# Mutating a minibinder against an HK97 family phage prohead protease

The target is an HK97 family phage prohead protease from Pseudomonadota.

Target sequence: MEGEEKTHYRKAFNSPYLSSADIVGPTVLTISRVGLQSDATNKTKDSFNTAYFEEQELRKGERLKPMILNAHNSKVMKDLTGSHFLEDWSNVRVTIYVDPNVRFGRETVEGLRISPQPPAESKATITPEKGQMWTNAKNAYLRDGDFEAVLKRAHISEENQALIVKECGSV

Starting binder: SSEDVLSEEAFRRLRRILMYEVGHDAAQQVQELYRSDDKARRAALKAAYEDAESVDDLMDRVYELIEQALRRRQ

Folding the sequences together gives this model.
Amino acid sequence: MEGEEKTHYRKAFNSPYLSSADIVGPTVLTISRVGLQSDATNKTKDSFNTAYFEEQELRKGERLKPMILNAHNSKVMKDLTGSHFLEDWSNVRVTIYVDPNVRFGRETVEGLRISPQPPAESKATITPEKGQMWTNAKNAYLRDGDFEAVLKRAHISEENQALIVKECGSV
Amino acid sequence: SSEDVLSEEAFRRLRRILMYEVGHDAAQQVQELYRSDDKARRAALKAAYEDAESVDDLMDRVYELIEQALRRRQ
């Protein structure tokens, strides 16, 4: 069973571009930029809209590859950003998923889709290891006497809230 | 290039259509047919391109060739 898992997994790694085989479920990623790039897989001179991501790995030990945008996904980027220009498609949080019903003639195949629904805004999680954020949360608590302002902008566990309360009460 | 192989220009055009209308995975699968060691697969791709009566017909023919190739791998 070892050889079957390795062979399947290694076939997905050989492409220089993100493919439907790489994505297990809906995945929130940040597109850092989109540019016209020549396709590395067939050494043609044709260029395609190519999305690069801020994240370095898709999962532990697996490099996150750039994504070539087809006509459908390019239109979604236009709609999400409100711009027809690739230079404006930077720092865009998107949900990428596998659609099993991408048209191929009269038939369907799996393909990568960018969701037209923007992902929910992600709040940072405040823990003692977050240095500046931890200090800012303590200062907000000292100012306000509660965590209302902190919780509007970030996640902080009840355990860590209690820890801040204890630290702020120490001499 | 052999007489049974799709021309480079025609291959590039087909690949662009697949890239924009379907996606990179489909374009990659067509590239594998185009560069296959199997002469029958290369000739079938050329015939599909030259005999197609429309883009939709071309896509249907290419889909079938890809499916046939995938089944033989299984």

All structures and binding effects described here were computed, and none was measured.

## Arg15→Glu and His24→Asp

In the starting design, the first reference, Arg15 on helix 1 formed a salt bridge with the target's Asp39, hydrogen-bonded to Thr41 and touched Asn42. His24 on helix 2 lay against the target's Tyr17 and Ile68. Predicted affinity fell sharply, and the mutant could not be placed reliably. Acids near the target's Asp39 may have been repelled.

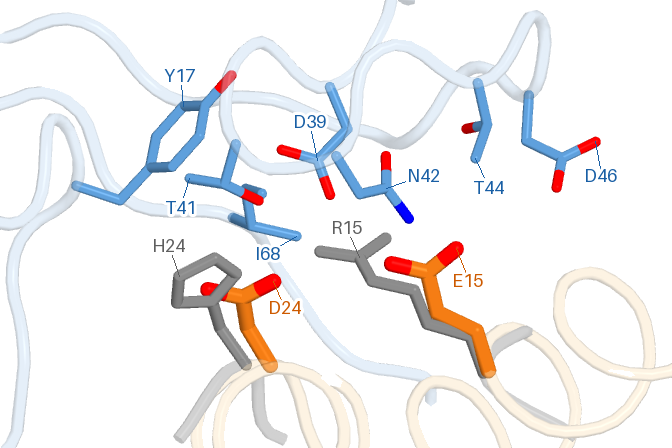
Arg15→Glu and His24→Asp overlaid on the earlier pose near the target's Tyr17, Asp39 and Ile68, with old side chains gray, new ones orange and target residues blue. These views use one predicted model apiece and draw its polar contacts as dashes; the text counts only contacts that most of the models share.

## Glu64→Gln

Glu64 on helix 4 had no lasting contact with the target. The mutation was predicted to be neutral. Glutamine made no stable contact either, and the reference was retained.

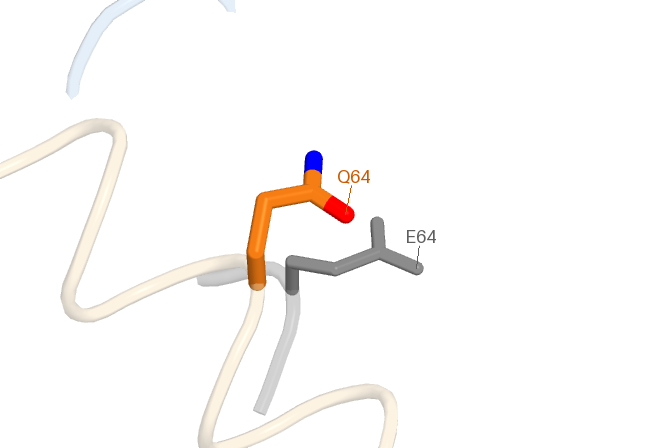
Glu64→Gln, with no target residue near enough to show.

## Arg15→Ser and Ala26→Val

Arg15 met the target's Asp39 loop, and Ala26 on helix 2 touched the target's Phe104. The mutant came out far behind in the prediction, with no dependable binding geometry. Serine may have been too short, valine too bulky, or both.

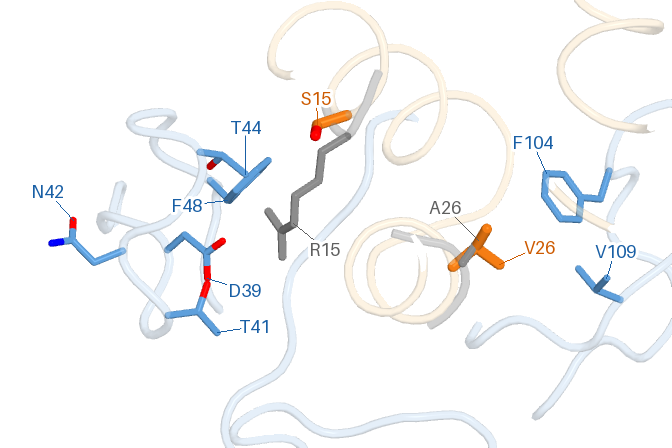
Arg15→Ser and Ala26→Val with the target's Asp39, Thr41, Asn42 and Phe104.

## Arg15→Tyr

This mutation alone replaced the arginine contacting the target's Asp39, Thr41 and Asn42. Predicted affinity rose greatly, and the mutant became the reference. Tyr15 hydrogen-bonded to Asp39, touched Asn42 and reached the target's Phe48. The binder's His24 gained hydrogen bonds to Asp39 and Thr41, although its Asp25 lost one to the target's Ser20. Tyrosine probably suited the site by combining a hydrogen-bond donor with a ring that glutamate and serine lacked.

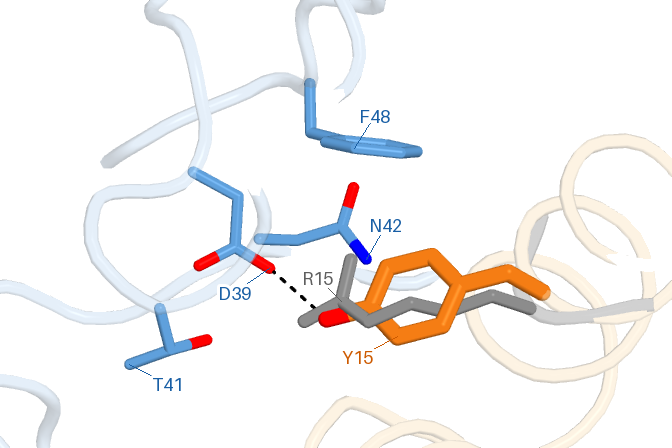
Arg15→Tyr with the target's Asp39, Asn42 and Phe48.

## Arg16→Ser and Met59→Leu

Arg16 on helix 1 paired with the target's Asp46 and leaned on Phe48, while Met59 on helix 4 touched Phe104. This mutant was a poorer predicted binder. Ser16 still met both partners, and Leu59 reached the target's Phe104 and Gly105. However, Asp46 lost its salt bridges to binder positions 12 and 16, a plausible cost that could not be assigned to either mutation.

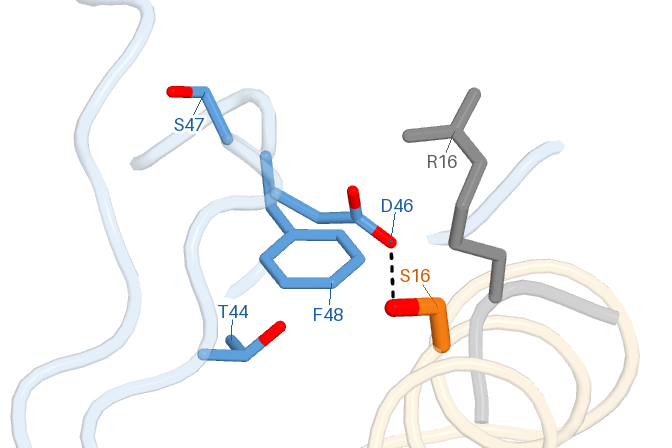
Arg16→Ser with the target's Asp46 and Phe48.

## Val22→His

Val22 on helix 1 rested against the target's Phe104, and its backbone hydrogen-bonded to Asn70. The mutation was predicted to be strongly deleterious. His22 still touched Phe104 but exchanged the Asn70 bond for one to the target's Arg103 backbone. The site seemed to prefer a compact, nonpolar side chain.

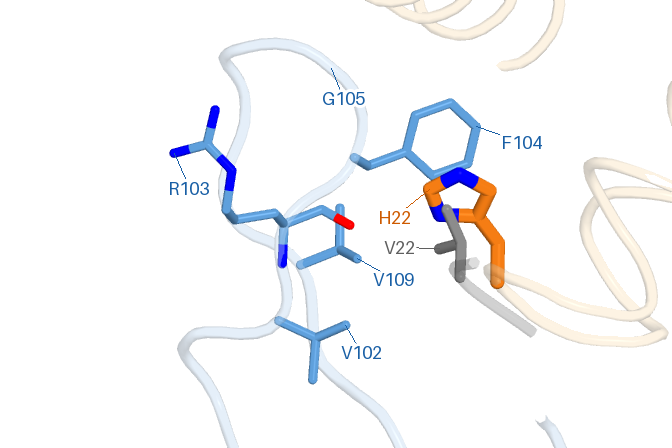
Val22→His with the target's Arg103 and Phe104.

## Ala26→Leu

Ala26 presented only a methyl group to the target's Phe104. With leucine, predicted affinity fell steeply. The Phe104 contact persisted, so the contacts alone offered no explanation. Together with the earlier valine mutant, the result suggested limited room.

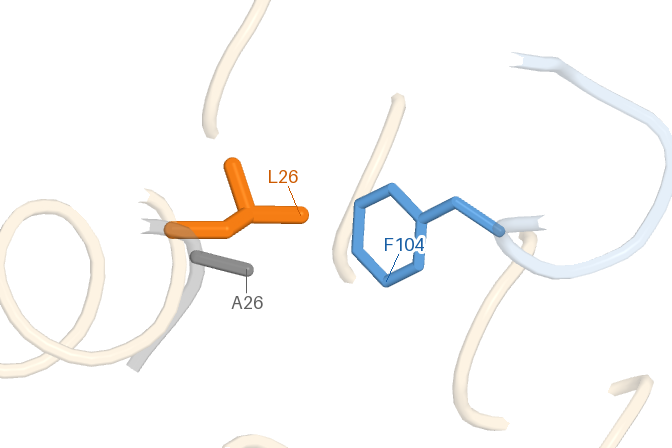
Ala26→Leu beside the target's Phe104.

## Arg12→Gln and Tyr20→Arg

On helix 1, Arg12 touched the target's Thr44 and formed a salt bridge with Asp46. Tyr20 lay against the target's Phe48 and shared a backbone hydrogen bond with Ala71. The pair came out behind in the prediction. Gln12 kept only Thr44, and Arg20 only the backbone bond. Losing either the charge pair or the aromatic contact could have been responsible.

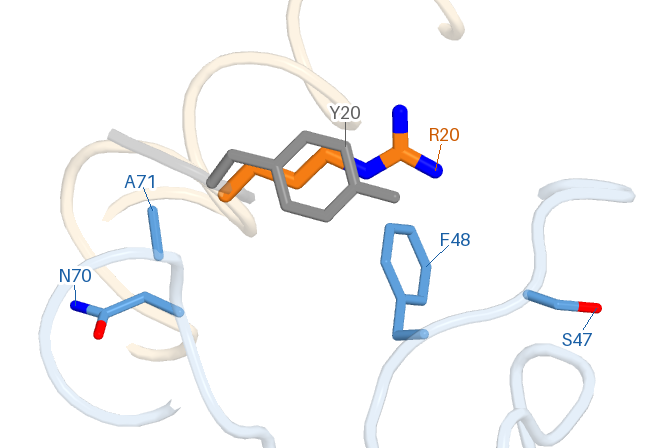
Tyr20→Arg with the target's Phe48 and Ala71.

## Arg16→Gly

Arg16 contacted the target's Asp46 and Phe48. Removing its side chain gave a poorer predicted binder. Gly16 lost Asp46 and only grazed Phe48. These losses, and glycine's tendency to destabilize helices, were likely causes.

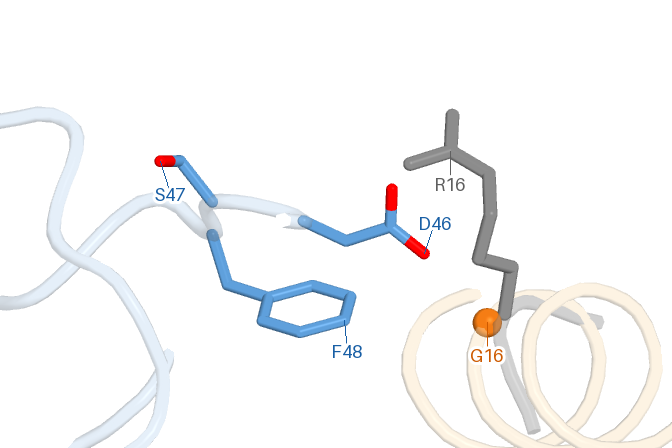
Arg16→Gly with the target's Asp46 and Phe48.

## Glu21→Asn and Val62→Gln

Glu21 on helix 1 only brushed the target's Arg103, whereas Val62 on helix 4 sat against Phe104. The mutant fell far behind in the prediction. Asn21 remained peripheral, and Gln62 still touched Phe104. A polar amide may have suited that ring poorly, though losing the acid near Arg103 could also have mattered.

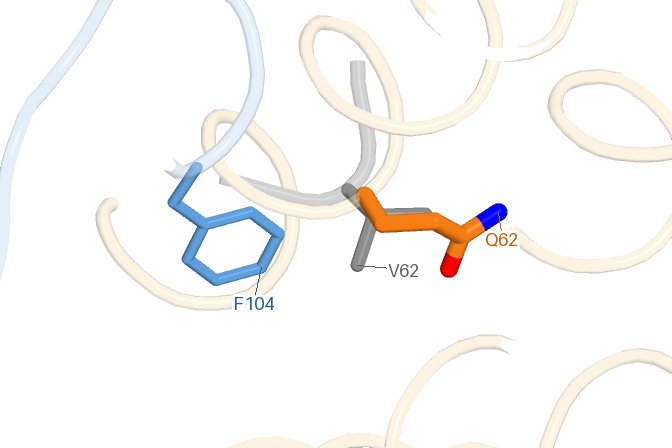
Val62→Gln beside the target's Phe104.

## Arg35→Asp and Asp56→Glu

Arg35 on helix 2 skimmed the target's Thr41, Asn42 and Lys43, and Asp56 on helix 4 hardly reached Gly105. The pair was predicted to be beneficial and joined Tyr15 in the new reference. Asp35 formed a salt bridge with the target's Lys43, and Glu56 formed one with Arg103. Reversing a charge beside lysine and lengthening an acid toward arginine both made chemical sense, but neither was tested alone.

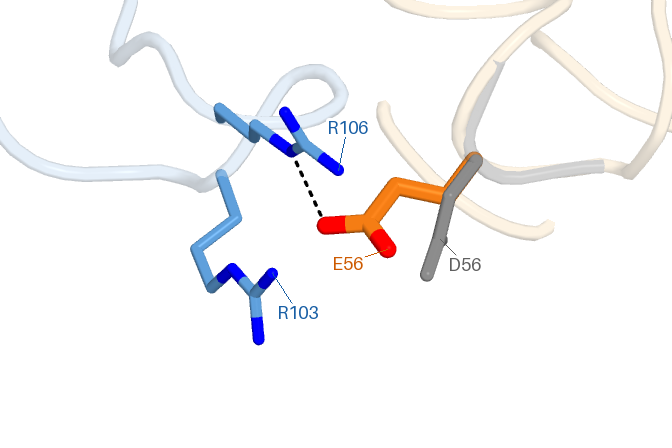
Asp56→Glu with the target's Arg103 and Arg106.

## Arg12→Gln and Val22→Thr

Arg12 still engaged the target's Thr44 and Asp46, and Val22 met Asn70 and Phe104. This mutant was a much poorer predicted binder. Gln12 lost the salt bridge, while Thr22 kept valine's contacts and added a hydrogen bond to the target's Arg103 backbone. As with histidine, polarity at position 22 may have been costly, although the mutation at 12 confounded the comparison.

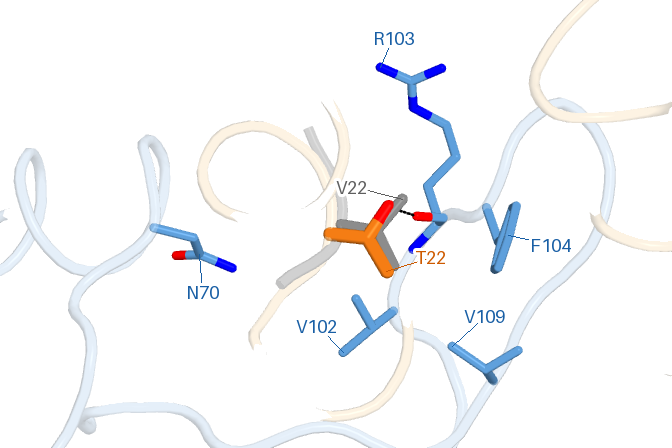
Val22→Thr with the target's Asn70, Arg103 and Phe104.

## Arg12→Ser and His24→Ala

Arg12 paired with the target's Asp46. His24 hydrogen-bonded to the target's Asp39 and Thr41 and touched Tyr17 and Ile68. Predicted affinity fell. Ser12 made only glancing contacts, Ala24 retained just Ile68, and the binder's Tyr15 lost its bond to Asp39. The shorter side chains probably left this polar network incomplete.

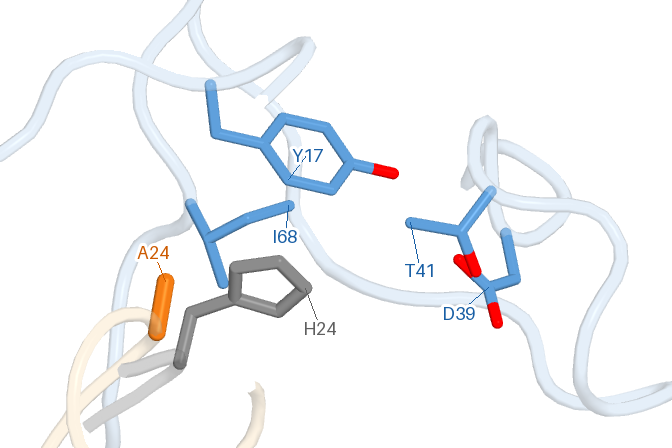
His24→Ala with the target's Tyr17, Asp39, Thr41 and Ile68.

## Gln31→Lys

Gln31 on helix 2 hydrogen-bonded to the target's Asn42 and to the backbone of Thr41 and Lys43. The mutation was predicted to be deleterious. Lys31 touched Asn42 but made none of those bonds. An amide can both donate and accept hydrogen bonds, which likely suited this loop better than a positive charge near Lys43.

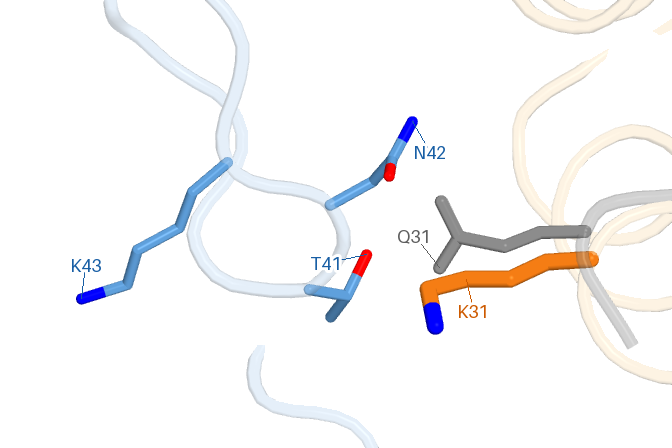
Gln31→Lys with the target's Thr41, Asn42 and Lys43.

## Arg16→Trp and Gln31→Tyr

In the current reference, Arg16 touched the target's Phe48, and Gln31 bonded to the Thr41–Lys43 loop. The mutant came out far behind in the prediction. Trp16 contacted the target's Asp46 and Phe48, while Tyr31 lay against Lys43 without hydrogen bonding. Losing the amide may again have hurt, and tryptophan may have been too bulky.

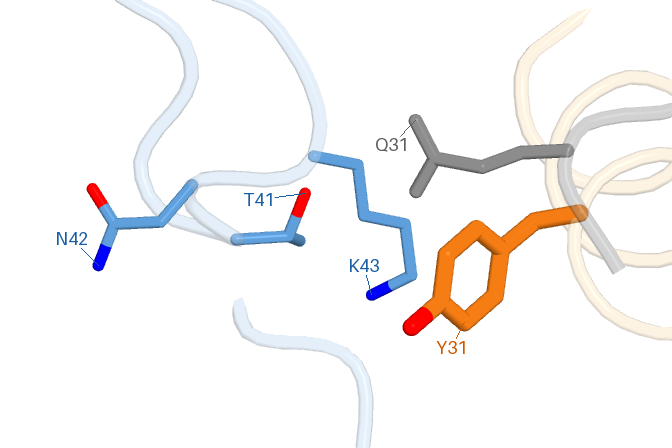
Gln31→Tyr with the target's Thr41, Asn42 and Lys43.

## The final design

The best design carried Arg15→Tyr, Arg35→Asp and Asp56→Glu. It was a far better predicted binder than the start, with a confidently modelled interface.

Final binder: SSEDVLSEEAFRRLYRILMYEVGHDAAQQVQELYDSDDKARRAALKAAYEDAESVEDLMDRVYELIEQALRRRQ

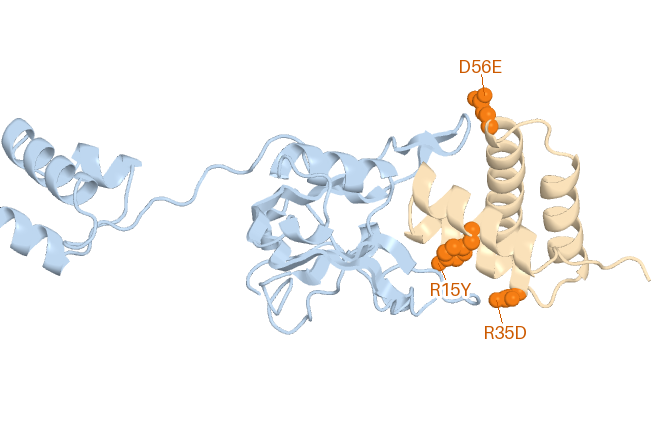
The final complex, with the target pale blue, the binder pale orange and the mutated side chains as orange spheres.

## What the target wants from a binder

The predictions favored a largely nonpolar cradle for the target's Phe104, built from the binder's Leu18, Val22, Ala26, Met59, Val62, Tyr63 and Ile66. They argued against bulk at 26, polarity at 22 and, less conclusively, polarity at 62. The target's Phe48 was covered by the binder's Tyr15, Arg16, Met19 and Tyr20, with tyrosine preferred at 15 and arginine over glycine at 16.

The target's Asp39–Lys43 loop favored hydrogen-bonding partners in the binder's Tyr15, His24 and Gln31. Mutants with acids at 15 and 24, or with lysine or tyrosine at 31, fared worse. At the edges, the predictions favored complementary charges: the binder's Asp35 and Glu56, tested together, faced the target's Lys43 and Arg103, and the unmutated Asp60 faced Arg106. Arg12 opposite the target's Asp46 also seemed worth keeping, although it was never mutated alone.